Nanobody substitutions against a creatininase family protein

The target is a creatininase family protein from Chloroflexota.

Target sequence: MARLLEELGWPDVQEYLDRDDRLILVVGSTEQHGRHMAFGSDVWQPWEVARRLSDRTGVLLAPAVSYGMSLHHLGFPGSLSLRPDTLTSVLIDLLESAYGHGFRHVLLLNGHGGNAASIQVALVEVLNELHGLDVRVGHWWREPEVEDVFAQGLPGVASGHADPSETSVVLAIRPDAVHLERADHSPDAPRGLFLTRQVFLEHYPHGVIGGDPRRASAELGEAALAAAVAAYERVLAAMRPDL

Starting nanobody, numbered sequentially along the chain: QVQLVESGGGLVQAGGSLRLSCAASGNIDVGTVVGWYRQTPGSQRELVATILITDGGRAGNTNYVDSVKGRFTISGDNAKNTVYLQMSSLKPEDTAVYYCNLNGWDPVTNELYDYWGQGTQVTVSS

Every binding outcome here is a prediction drawn from modeled target–binder complexes, and neither structures nor outcomes are measured.

1. What does L52N/N103E, in CDR2 and CDR3, do to the starting design, which is the first template? Result: Predicted binding is greatly reduced, and the model cannot place the variant with confidence. In the template, L52 rests against target P84, D85, A117 and V121, while N103 hydrogen-bonds to target Q120. Making the leucine polar may spoil a largely nonpolar contact, and the glutamate may bring an unpaired charge, but the two effects cannot be separated.

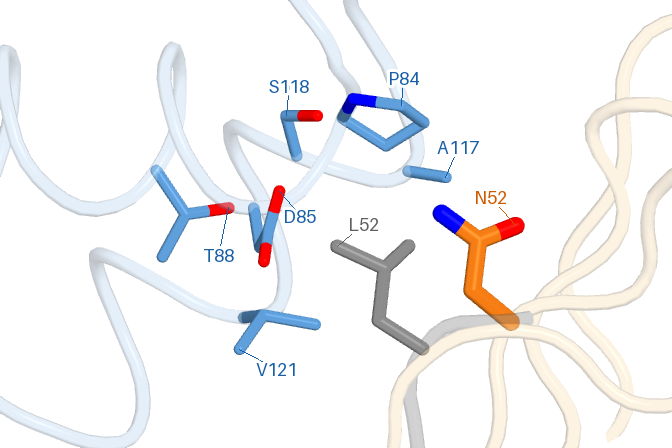
L52N near target P84, D85, A117 and V121, with the old side chain gray, the new one orange and target residues blue. In every panel, a dashed line is a polar contact in that particular model; the text goes by what most predictions agree on, which may be fewer bonds.

2. How does D29N/P107G, in CDR1 and CDR3, compare with the template? Result: It is less likely to bind, by the model. N29 keeps the aspartate's contact with target F194, but G107 only grazes target L195, against which the proline sat. Elsewhere, binder L52 and T109 gain contacts and T54 leaves target D85. Glycine may loosen the loop, though either substitution could be responsible.

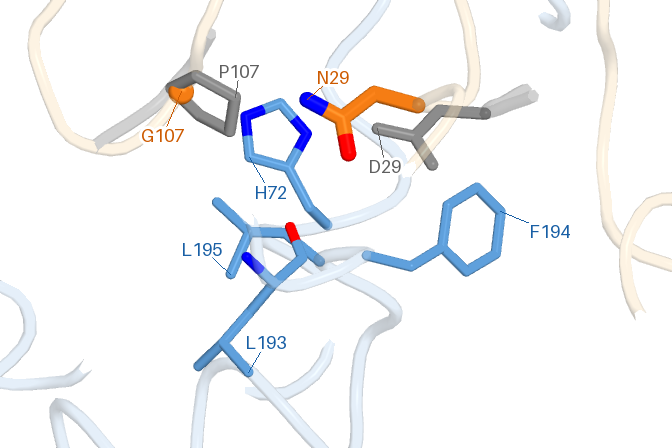
P107G and D29N with target H72, L193, F194 and L195.

3. What is the effect of D29I alone? Result: The predicted effect is negative. D29 lies against F194 in a target loop, whereas I29 finds no lasting contact, and binder N61 also loses touch with target D85. A hydrophobic residue might seem a natural partner for phenylalanine, but isoleucine's branch near the backbone may fit poorly here.

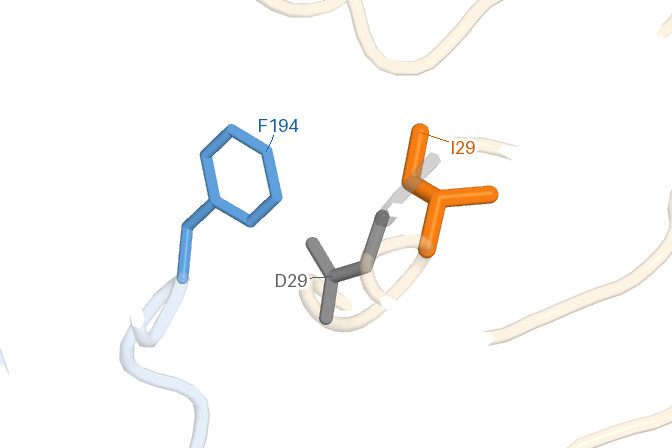
D29I beside target F194.

4. How does N27G/D55E, in CDR1 and CDR2, fare? Result: Predicted binding is essentially unchanged, and the template stays. Glycine gives up the contact between N27 and target F194. Meanwhile, D55, which only brushes target L71 and R83, becomes a longer glutamate that forms a salt bridge with target R197. The loss and gain may cancel, or both may be minor.

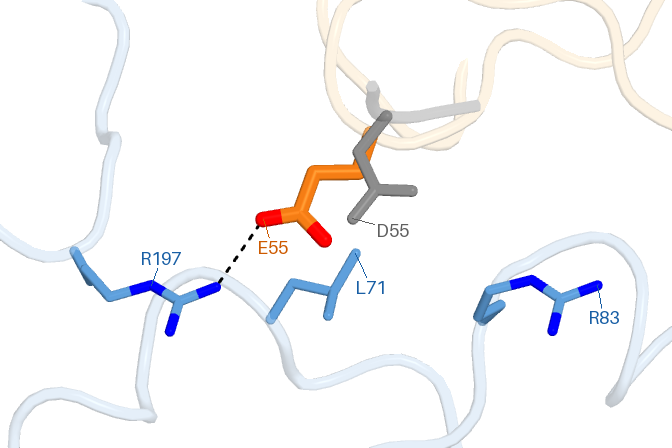
D55E with target L71, R83 and R197.

5. What happens with P107K in CDR3? Result: The predicted effect is neutral, and the substitution is not kept. Lysine retains the proline's contact with target L195 and also lies against target H72. Its hydrocarbon stem can probably stand in for the ring, so proline is not the only acceptable residue here.

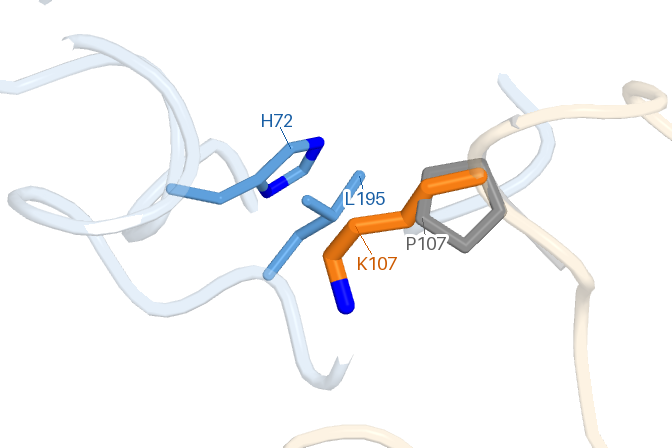
P107K with target H72 and L195.

6. What does G56P/L112F, in CDR2 and CDR3, do? Result: Predicted binding is improved, and this variant becomes the template. Binder L112 touches only H139 on a target strand, but F112 also covers target G113, A116, W141 and R142. Binder E111 gains a salt bridge with target R142 and N61 meets target V121, while V33, L47 and N103 each lose an interaction. The aromatic ring plausibly fills this site better. Position 56 has no stable contact before or after, yet proline could help by stiffening CDR2, so the credit cannot be assigned.

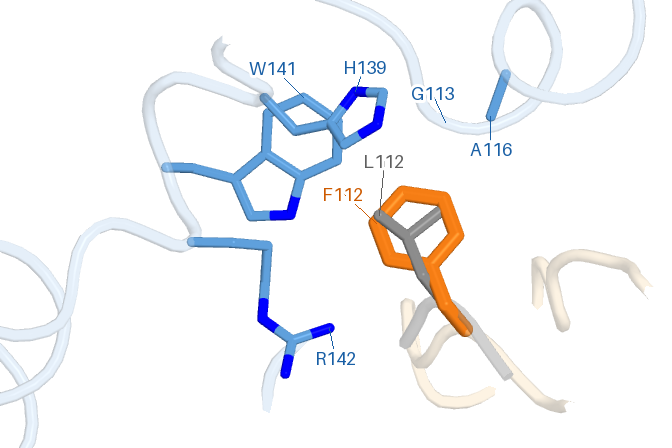
L112F among target G113, A116, H139, W141 and R142.

7. How does E111Q in CDR3 affect the template? Result: The variant is about as likely to bind, by the model, and is not carried forward. The glutamate's salt bridge with target R142 becomes a hydrogen bond from glutamine. A neutral polar partner appears to serve this arginine about as well as a charged one.

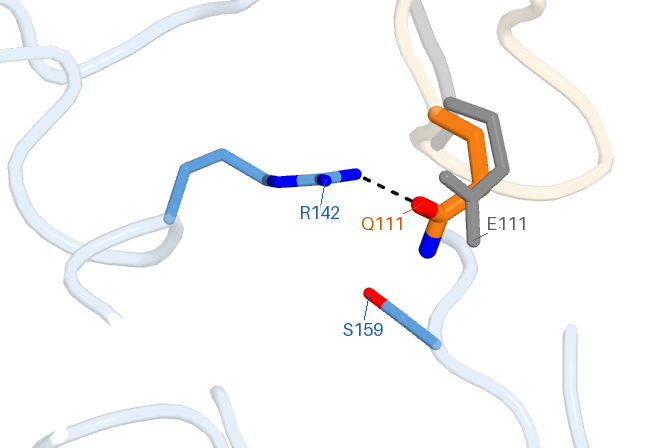
E111Q with target R142 and S159.

8. What follows from D29M/P107S, in CDR1 and CDR3? Result: Predicted binding stays about level, so the template stands. M29 lies against target F194 as the aspartate does, although binder N27 loses that contact. S107 only skims target H72 and L195, where the proline fits closely. Either close packing at 107 is dispensable, or the methionine makes up for its loss.

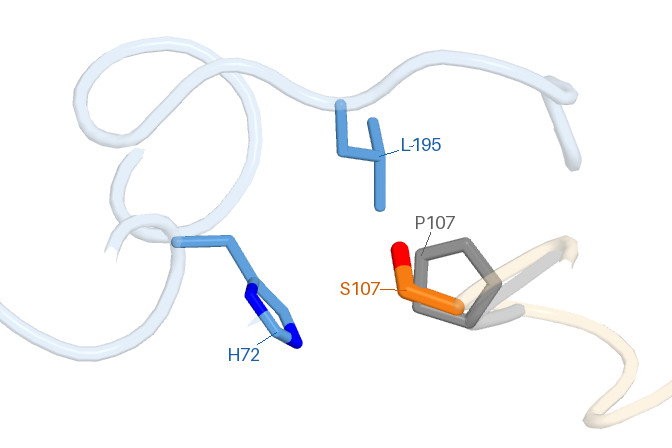
P107S with target H72 and L195.

9. How does W105F in CDR3 fare? Result: Predicted binding is reduced. The tryptophan spans target H72, H112, G113 and G114, while phenylalanine keeps only G113 of these and adds W141. Binder F112 also loses target G113 and W141, and new hydrogen bonds from binder N110 do not compensate. Glycines leave the target's backbone accessible to a broad, flat ring, and the larger indole probably covers it better.

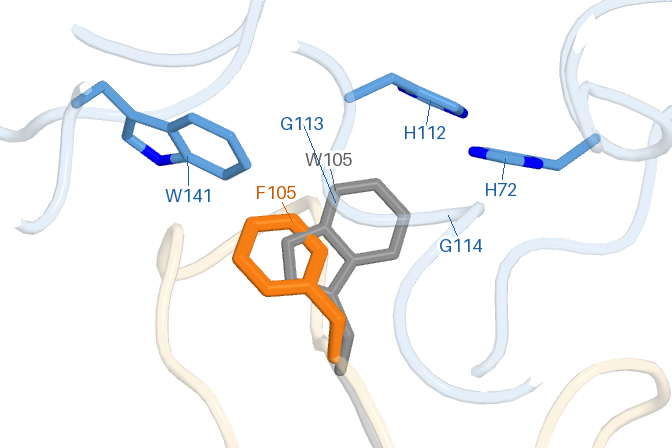
W105F with target H72, H112, G113, G114 and W141.

10. What is the effect of D55P in CDR2? Result: The predicted effect is positive, and the variant becomes the template. By this stage D55 forms a salt bridge with target R83, and proline replaces that with packing against the same arginine. An exposed ion pair may be worth little, whereas consecutive prolines at 55 and 56 may hold the loop in a shape that suits the target.

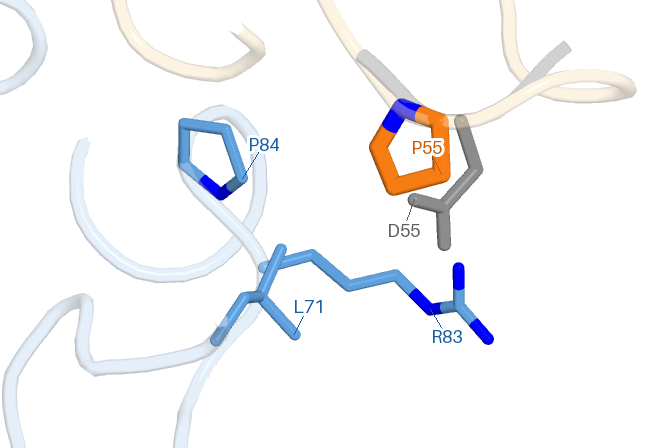
D55P with target L71, R83 and P84.

11. What does L52V/T54M, both in CDR2, do? Result: The variant is far less likely to bind, by the model. Valine keeps target V121 but loses the leucine's contacts with P84, D85 and A117. M54 lies on target P84, where threonine lay on D85. Binder P55 also leaves target R83, and R58 loses its salt bridge with target D85, despite some gains outside the loop. A short valine, a bulky methionine or both seem to unseat CDR2.

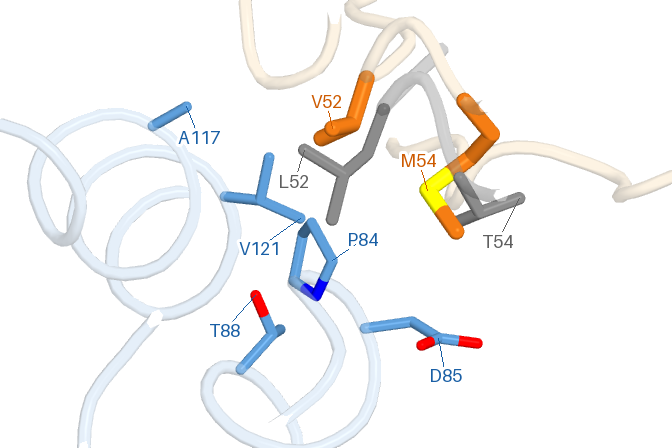
L52V and T54M with target P84, D85, A117 and V121.

12. How does R58N/V108I, in CDR2 and CDR3, compare? Result: Predicted binding is reduced. R58 forms a salt bridge with target D85 and a hydrogen bond with target T86, despite lying near the like charge of target R83. Asparagine keeps only the packing on R83, and binder L52 loses target D85 too. I108 retains the valine's contact with target L195 and adds Y204. Losing the arginine is the likelier cause, though it is not tested alone.

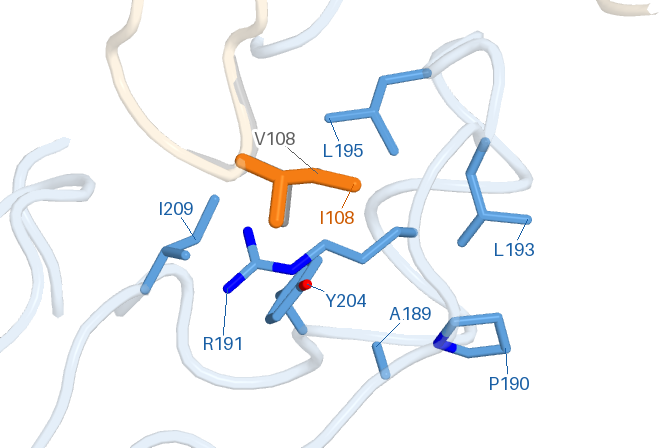
V108I with target L193, L195, Y204 and I209.

13. What happens with D29Q/V30Y in CDR1? Result: This variant is more likely to bind, by the model, and becomes the template. D29 has no stable contact at this stage, whereas Q29 lies against target F194 and hydrogen-bonds to the backbone of target L195. Y30 meets target L71 in place of the valine's partner, P84. Binder T54 and P55 take up P84, and P55 adds a backbone hydrogen bond to target R83. Longer side chains may extend CDR1's reach while letting CDR2 settle, but neither substitution is isolated.

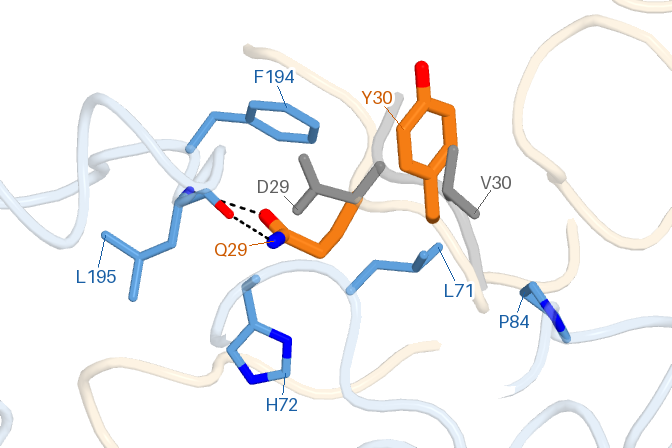
V30Y and D29Q with target L71, P84, F194 and L195.

14. What is the effect of L52F/E111F, in CDR2 and CDR3? Result: The predicted effect is negative. F52 keeps the leucine's partners and adds target S118, while F111 gives up the salt bridge with target R142 and hardly reaches it. CDR1 rearranges, with N27 and Q29 leaving target F194 for nearby loop residues, and binder T54 loses target D85. The ring at 52 may crowd its site, or R142 may need a polar partner, which both glutamate and glutamine supply.

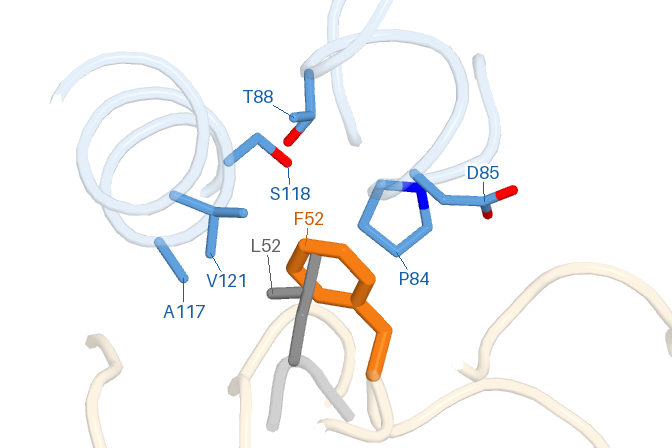
L52F with target P84, D85, A117, S118 and V121.

15. How does L52N/P107I, in CDR2 and CDR3, fare? Result: Predicted binding is sharply reduced, and no reliable complex emerges. In the template, L52 spans target P84, D85, A117 and V121, and P107 sits against target H72 and L195. Both variants containing L52N lose a dependable binding position, which casts suspicion on the asparagine, although isoleucine at 107 may contribute.

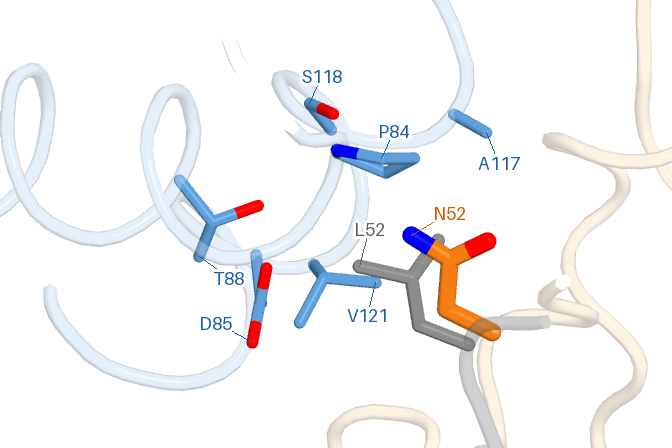
L52N with target P84, D85, A117 and V121.

16. What does P56I in CDR2 do? Result: The predicted effect is strongly negative. The backbone of P56 hydrogen-bonds to target R83, but I56 makes no lasting contact. Neighboring P55 loses its hydrogen bond to R83 and its packing on R83 and P84, and gains at binder Y30 and N110 do not offset this. The proline probably works by shaping the loop, which a hydrophobic side chain alone cannot do.

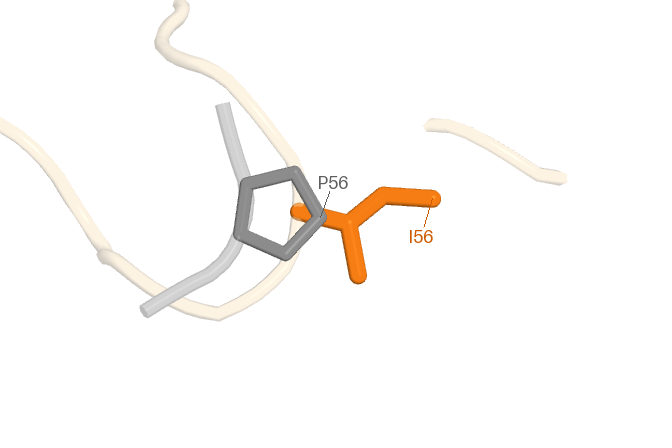
P56I, with no target residue close enough to be drawn.

17. What follows from P107R in CDR3? Result: The variant is much less likely to bind, by the model, which finds no trustworthy placement for it. P107 fits against target H72 and L195, and arginine's broad guanidinium group may be hard to accommodate there. Charge alone is a doubtful explanation, since lysine is tolerated in an earlier template, and the contacts do not settle the cause.

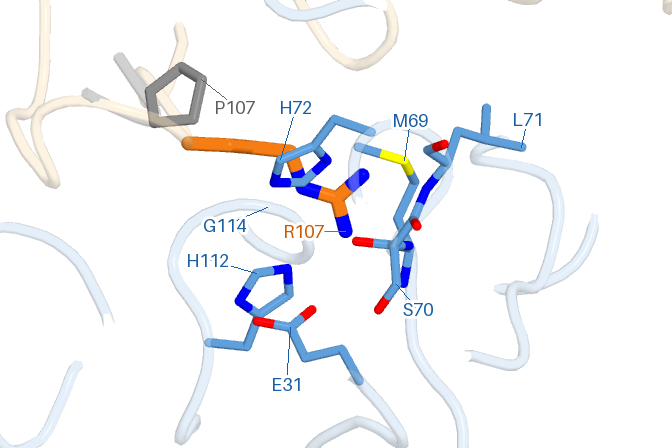
P107R laid onto the template's pose, near target E31, M69, H72, H112 and G114.

The best design overall is variant 13, which carries D29Q/V30Y/D55P/G56P/L112F. Its predicted binding is greatly improved over the start, and its interface is modeled with confidence.

Final sequence: QVQLVESGGGLVQAGGSLRLSCAASGNIQYGTVVGWYRQTPGSQRELVATILITPPGRAGNTNYVDSVKGRFTISGDNAKNTVYLQMSSLKPEDTAVYYCNLNGWDPVTNEFYDYWGQGTQVTVSS

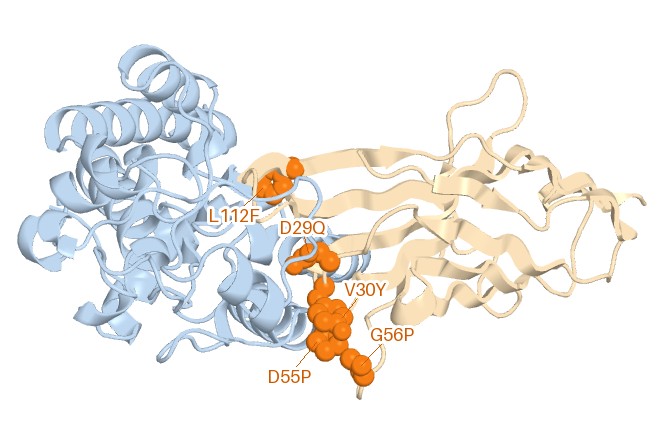
The final complex, with the target pale blue, the binder pale orange and side chains that differ from the start as orange spheres.

The predictions favor a firmly shaped CDR2 against target R83 to T86. Prolines at binder positions 55 and 56 present the backbone to R83, and arginine at 58 pairs with D85. A medium-sized hydrophobic residue at 52 bridges the target helices bearing P84 and V121. Every variant that replaces this leucine does worse, though always alongside a second substitution.

In CDR3, the predictions favor aromatic rings: tryptophan at 105 over target H72 and H112 to G114, and probably phenylalanine at 112 against H139 and W141. Position 111 accepts glutamate or glutamine opposite target R142, and compact P107 and V108 suit target L195. In CDR1, glutamine at 29 and tyrosine at 30 are favored as a pair, reaching target F194, L195 and L71.

The clearest things to avoid, by the model, are isoleucine at 29 or 56, the smaller phenylalanine ring at 105, and arginine at 107. Extra contacts or a new salt bridge do not by themselves ensure better predicted binding, so a substitution is best judged together with what it does to its neighbors.